Q: What is the target, and where does the binder sit on it?

A: It is an antibiotic biosynthesis monooxygenase from Actinomycetes. The binder, a nanobody, is modelled against a helical patch and the strand beside it. All structures and binding changes here are computed predictions, not laboratory measurements.

Q: Here is the target sequence: MDSYVLVVADVSCDPKDVDAFGRVMREFAAACREEPGCLSYEIFRSEDVPERFVFLEKYVDSAAFAAHRACDHYRDIGLARLLPLITAHDVRMYDRPREVPPE

And here is the starting nanobody: QVQLVESGGGLVQAGGSLRLSCGASGTTFIFTLMGWYRQASGKQRELVASILIDGLANYADSVKGRFTISRDNAKNTVYLQMNSLKPEDTAVYYCKAQDLTLRSLSLYWGQGTQVTVSS

Folding the sequences together gives this model.
Amino acid sequence: MDSYVLVVADVSCDPKDVDAFGRVMREFAAACREEPGCLSYEIFRSEDVPERFVFLEKYVDSAAFAAHRACDHYRDIGLARLLPLITAHDVRMYDRPREVPPE
Amino acid sequence: QVQLVESGGGLVQAGGSLRLSCGASGTTFIFTLMGWYRQASGKQRELVASILIDGLANYADSVKGRFTISRDNAKNTVYLQMNSLKPEDTAVYYCKAQDLTLRSLSLYWGQGTQVTVSS
């Protein structure tokens, strides 16, 4: 039975920056996947609102998420290159999420 | 309440220099990211330069080598030194301050200061 921390980041950029945001976002995701505590890092773009993105991230625990925010790539890509493009940001963190059983 | 106030704009001849300042008031909070944006008449607002709390700066290609961003965290102020100004630098310049929390983005804009570069 594996436990993890699920992070759901709902992030938007200016419509004119969608392509630039996507390129930087893919570079950032590749770096994040190299973190020992990162179990998965998936990026989704809204079909209805092209400038809105959702990041689904899984970390081994909350300490691993704290370590993620302390990484060089978080500062150098996340804060220095993505943040300037961000117009809206809502991050939710769920410790050991439980699946509702299927019927 | 947080307010960002720009100053230092004006009319200058091409080749000249201006120094913009933006002070944050209503808070002792030091923002993770501060920056300058500009909007020329009829165009979209664009990033000019940004600077992290520790001093790491980024610049638009069109201003690299001519503009320098800096910040004074003790005064909660960001600066833009603009050298070798060109008519195409004419725009309203806006200060922006950002910080991230897990639950939200803190994002503030100044009211803008006009920079006009005559040929």

With each chain numbered sequentially, not by an antibody scheme, how do they meet?

A: The nanobody's T32 and L33 in CDR1 and L52 in CDR2 cover the target's L79, A80, L83 and P84, while its D54 forms a salt bridge with target R75. CDR3 reaches from target L83 along the strand to V91, and framework residues meet target P84 and K16. This design is the current lead, and each nanobody mutation is made on whichever design holds that place.

Q: Could L56→Y boost the binder's affinity for the target?

A: No, predicted binding stays about level. In CDR2, leucine rests against target R75. Tyrosine keeps that contact, reaches target A80 and D76, and hydrogen-bonds to the latter. These additions bring no clear benefit, so leucine stays.

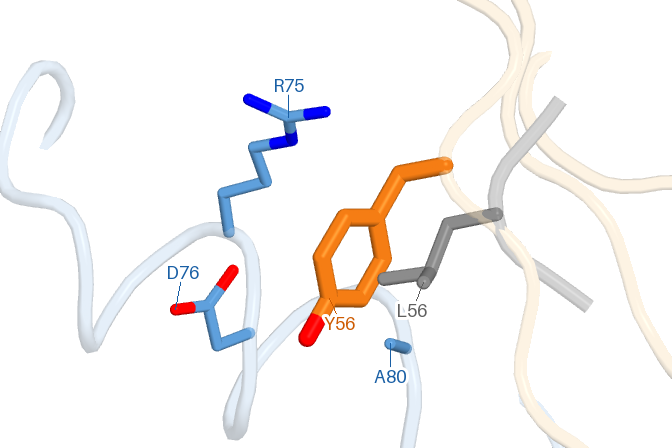
L56→Y, with the old side chain gray, the new one orange, and target R75, D76 and A80 blue. Only one of the repeated predictions is pictured each time, with dashes for its possible hydrogen bonds; a bond that most other predictions lack is treated as absent in the text.

Q: Is D54→F likely to hurt the interaction?

A: Yes, it is predicted to hurt. Phenylalanine cannot replace this CDR2 aspartate's salt bridge to target R75, which is a plausible cause. The mutant has no reliable placement on the target, so its new contacts are unknown.

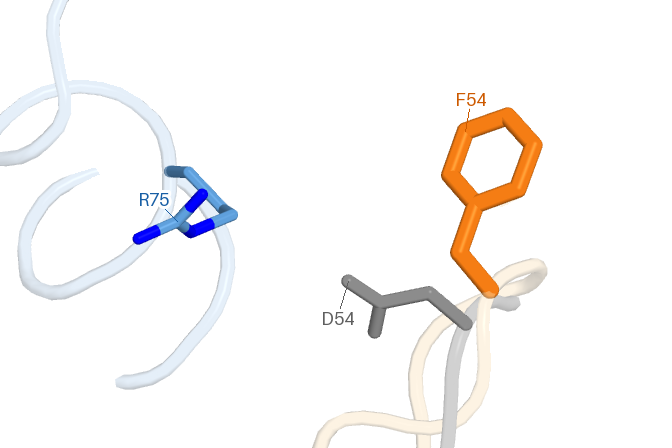
D54→F beside target R75.

Q: If L107→I were made, would binding suffer?

A: No, modelled binding would actually improve, and this mutant becomes the current lead. The CDR3 leucine only grazes target I86, while isoleucine grazes both I86 and T87. Branching nearer the backbone may fit this edge better, though such faint contacts explain little.

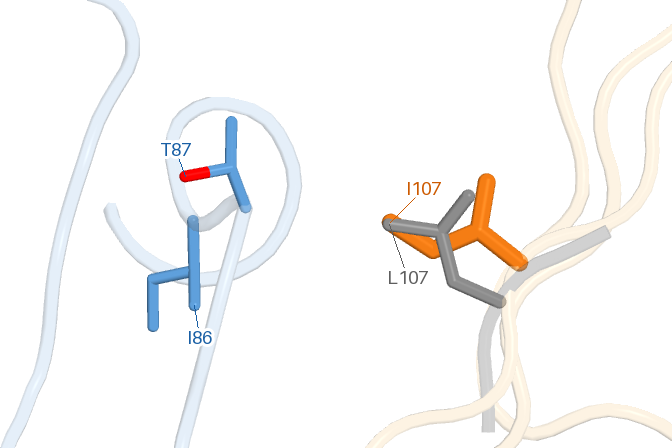
L107→I beside target I86 and T87.

Q: Could T32→W strengthen binding?

A: No, it is expected to weaken it. In the current lead, this CDR1 threonine lightly brushes target L79 and L83. Tryptophan leans more firmly on L79 but leaves L83. Its bulk may be awkward here, although the contacts do not establish that.

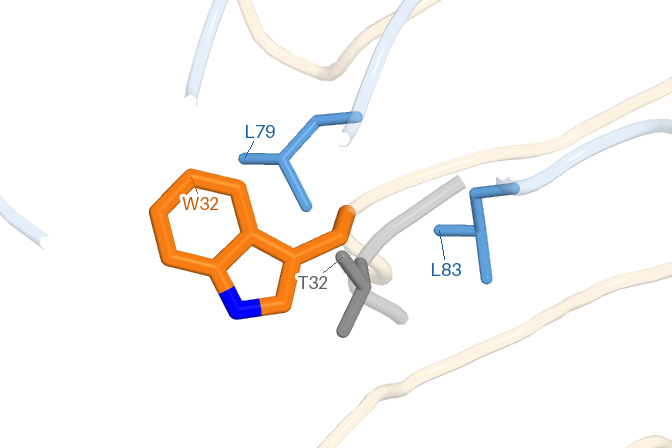
T32→W beside target L79 and L83.

Q: Is L105→I likely to harm the interaction?

A: No, the predicted interaction stays about the same, and leucine is retained. Both CDR3 side chains meet target I86 and H89, with isoleucine trading T87 for A88. Nearby, binder S104 gains a backbone hydrogen bond with target H89, while binder L102 loses target M93. The gains and losses may cancel.

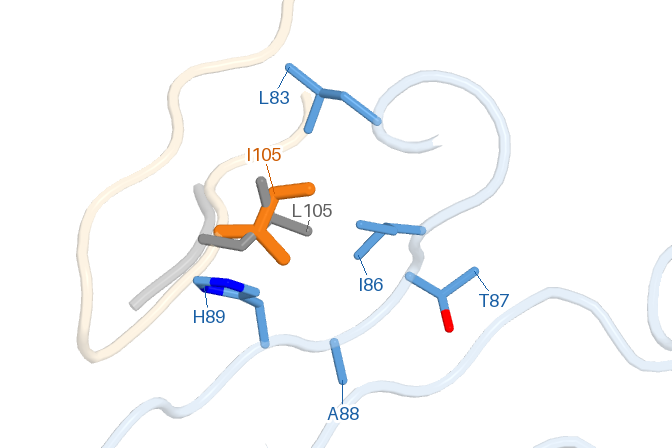
L105→I among target L83, I86, T87, A88 and H89.

Q: With K96→W, would binding suffer?

A: Yes, predicted binding would suffer greatly. The lysine, at the base of CDR3, has only a glancing contact with target P84, and the mutant cannot be placed with confidence. There may be too little room for a rigid double ring where a flexible chain fits.

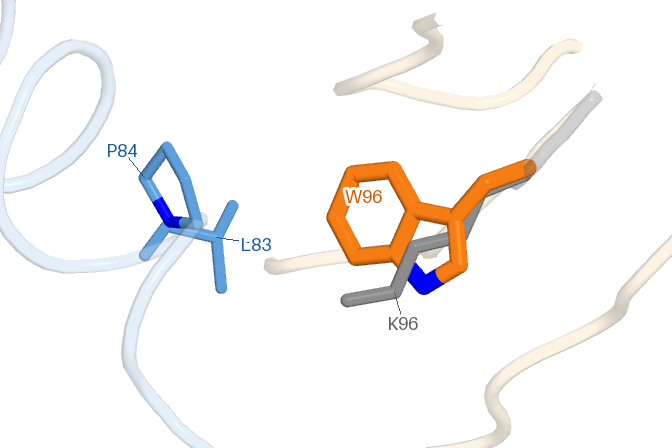
K96→W laid onto the earlier design's pose, near target L83 and P84.

Q: Could L52→Q raise affinity?

A: No, computed binding falls sharply. This CDR2 leucine lies against target R75, L79 and A80, and with glutamine the complex has no dependable arrangement. A polar amide is probably a poor substitute on a largely nonpolar stretch of helix, where it would shed water with few hydrogen bonds in return.

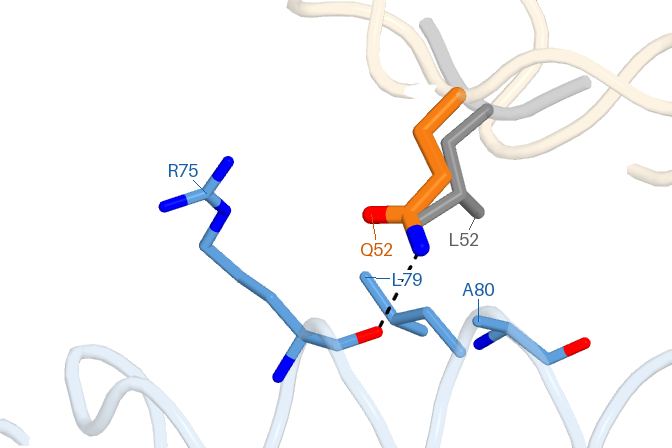
L52→Q beside target R75, L79 and A80.

Q: Is S50→E likely to hurt binding?

A: Yes, the prediction is far worse. The small CDR2 serine sits just within reach of target A80 and P84. The mutant's pose is uncertain, but glutamate would plausibly push both bulk and charge toward side chains that cannot balance that charge.

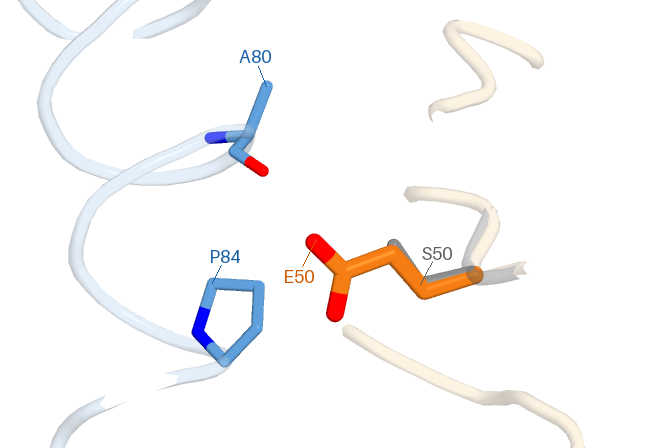
S50→E laid onto the earlier design's pose, near target A80 and P84.

Q: If L102→E were made, would binding weaken?

A: No, it is predicted to improve, and the mutation joins I107 in the current lead. The CDR3 leucine contacts target F65, V91 and M93. Glutamate keeps F65 and M93 and exchanges V91 for R69. Binder R103 also ceases to sit near the like-charged target R92. A better charge balance in this arginine-bearing region may account for the gain, though no salt bridge appears.

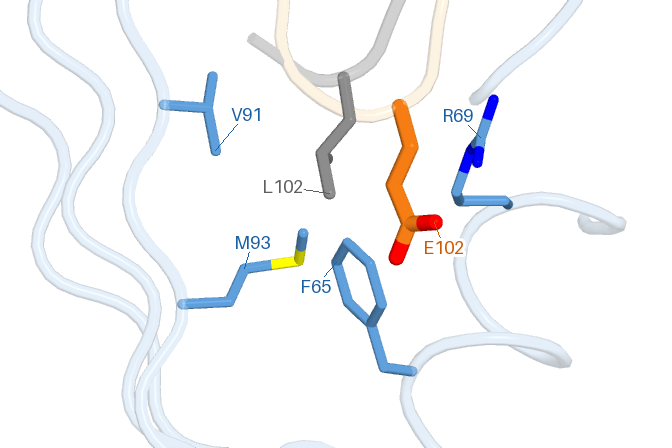
L102→E among target F65, R69, V91 and M93.

Q: Could L56→W tighten binding?

A: No, it is expected to reduce it. Leucine sits firmly against target R75, whereas tryptophan only skims R75 and A80. Since tyrosine is tolerated here, the trouble may be the looser fit against R75 more than the presence of a ring.

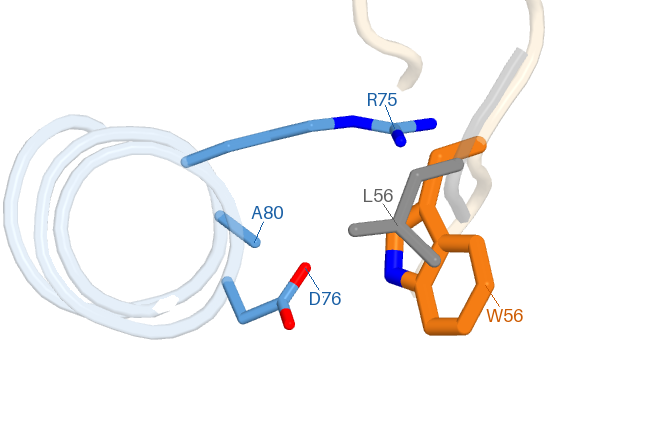
L56→W beside target R75, D76 and A80.

Q: Is L33→Y likely to damage the interaction?

A: Yes, modelled binding worsens. The CDR1 leucine covers target L83 and P84, but tyrosine keeps only P84. Binder Y37 and R45 lose their hydrogen bonds to target P84 and K16, respectively, and binder L105 comes away from target L83. The larger side chain seems to shift the wider interface.

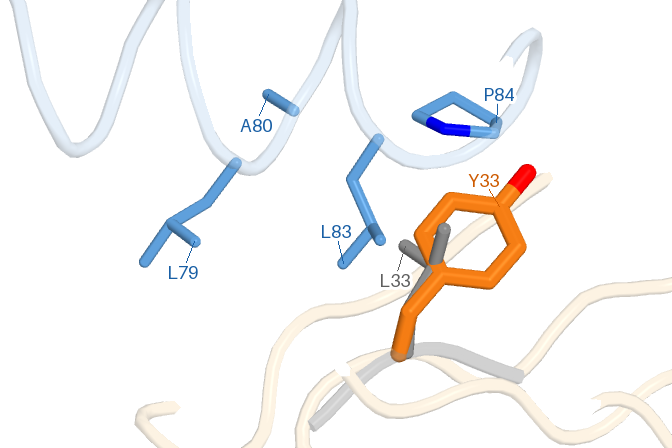
L33→Y beside target L79, A80, L83 and P84.

Q: Would binding suffer with T101→W?

A: Yes, the predicted loss is large. The CDR3 threonine grazes target R69, while tryptophan finds no lasting partner. Binder E102 loses target M93, and binder R103 again lies near the like charge of target R92. This suggests that tryptophan disturbs the loop around it.

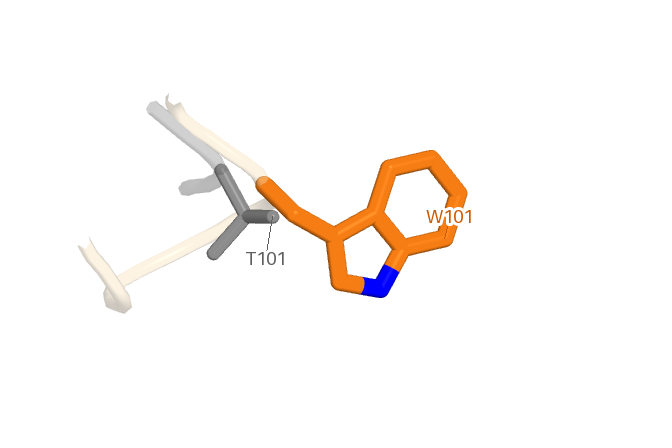
T101→W, with no target residue close enough to be drawn.

Q: Could L56→F boost affinity?

A: No, predicted affinity drops. Phenylalanine settles on target A80 and gives up leucine's contact with R75. Tyrosine, which differs only by a hydroxyl, keeps R75 and bonds to target D76. Across the variants at this position, holding on to R75 seems to separate the tolerated from the harmful.

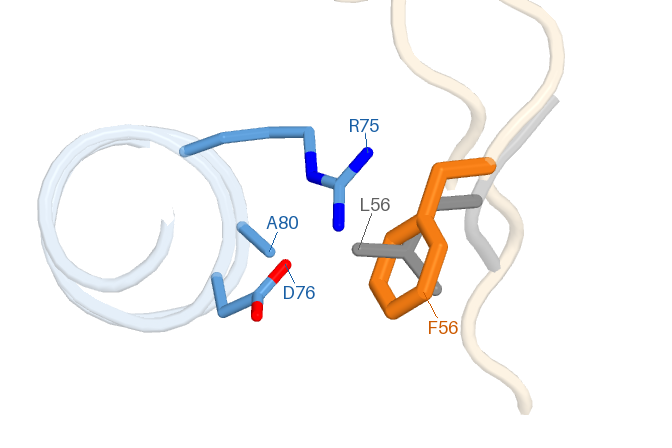
L56→F beside target R75, D76 and A80.

Q: Is L52→W likely to hurt the interaction?

A: Yes, it is expected to hurt badly. Leucine fits against target L79 and A80, and the tryptophan mutant yields no trustworthy pose. Taken with the glutamine result, this suggests that the position needs both nonpolar character and moderate size.

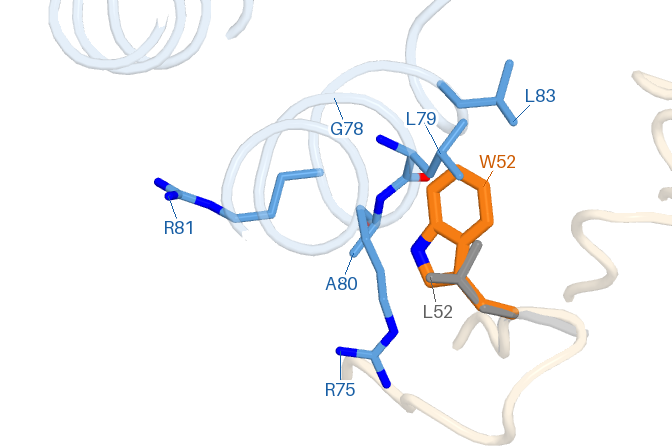
L52→W laid onto the earlier design's pose, near target R75, L79, A80 and L83.

Q: If Q98→M were made, would binding suffer?

A: No, computed binding would improve, so the current lead takes on M98. The CDR3 glutamine lies against target L83 and hydrogen-bonds to its backbone. Methionine keeps the contact without the bond, and binder L105 loses touch with L83. A flexible, nonpolar side chain may suit that leucine well enough to outweigh these losses.

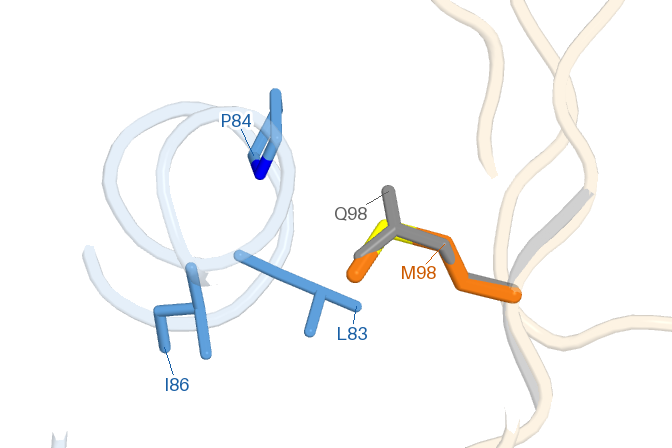
Q98→M beside target L83, P84 and I86.

Q: Could T101→R strengthen the interaction?

A: No, predicted binding stays roughly level, and threonine remains. Its faint contact with target R69 disappears, arginine makes no stable replacement, and binder L105 loses target I86. Losing R69 is therefore unlikely by itself to explain the tryptophan result. Arginine may simply be flexible enough to stay out of the way.

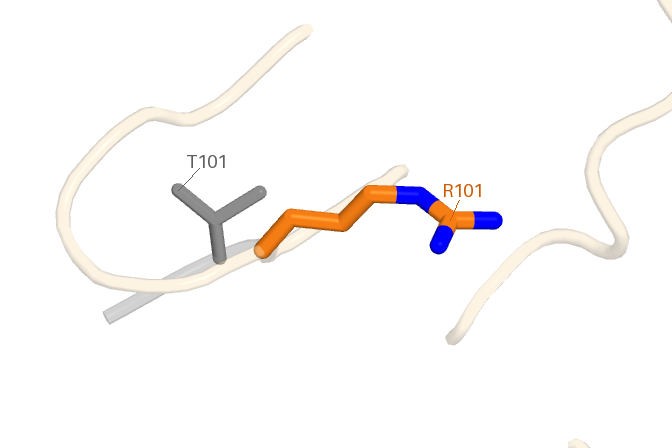
T101→R, with no target residue near enough to be shown.

Q: Is I53→S likely to harm binding?

A: No, it is predicted to help, and the mutation is kept. Neither side chain at this CDR2 position has a persistent target contact. Elsewhere, binder N58 gains a hydrogen bond to the backbone of target A80, binder K96 loses its bond to the backbone of target P84, and binder L105 loses target I86. The benefit looks indirect, perhaps a resettling of CDR2, but the contacts leave the cause open.

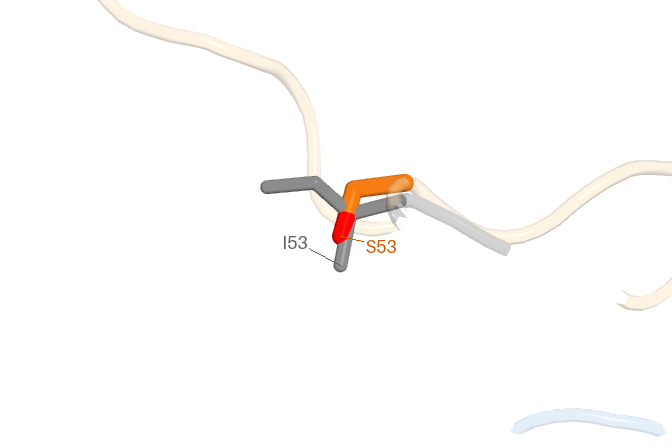
I53→S, with no target residue close enough to appear.

Q: Which design is best overall?

A: The one combining L107→I, L102→E, Q98→M and I53→S. It is predicted to bind far better than the starting nanobody, and its interface is modelled with confidence. Its sequence is: QVQLVESGGGLVQAGGSLRLSCGASGTTFIFTLMGWYRQASGKQRELVASILSDGLANYADSVKGRFTISRDNAKNTVYLQMNSLKPEDTAVYYCKAMDLTERSLSIYWGQGTQVTVSS

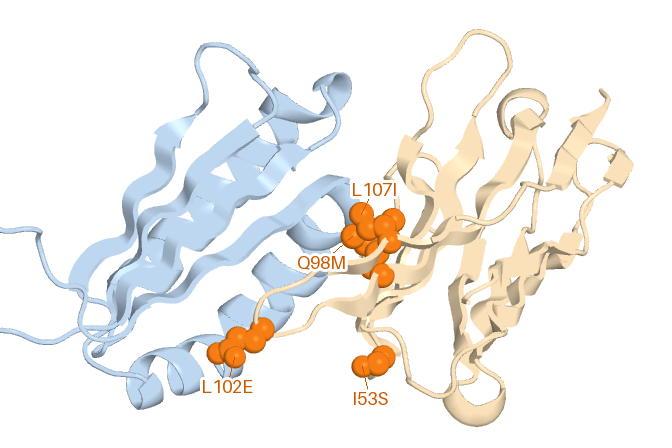
The whole final complex, with the target pale blue, the binder pale orange, and side chains that differ from the start as orange spheres.

Q: What does this target want from a binder?

A: The predictions favor medium-sized nonpolar side chains over the target's L79, A80, L83 and P84, supplied by binder L33, L52, M98 and L100. Around them, they favor binder D54 paired with target R75, and a residue at binder position 56, such as leucine, that stays against the same arginine. Binder Y37 and N58 hydrogen-bond to the target backbone, while framework Q44 and R45 meet target K16.

Toward the strand, they favor leucine or isoleucine at binder position 105, isoleucine at 107, and glutamate over leucine at 102, beside target F65 and M93. Away from direct contact, serine is preferred to isoleucine at binder position 53.

On the binder, the predictions argue against glutamine at 52, glutamate in place of the small S50, tyrosine at 33, and phenylalanine at 54 or 56. They also disfavor tryptophan at 32, 52, 56, 96 and 101, so a residue that scarcely reaches this target should not be assumed to have room for a large ring.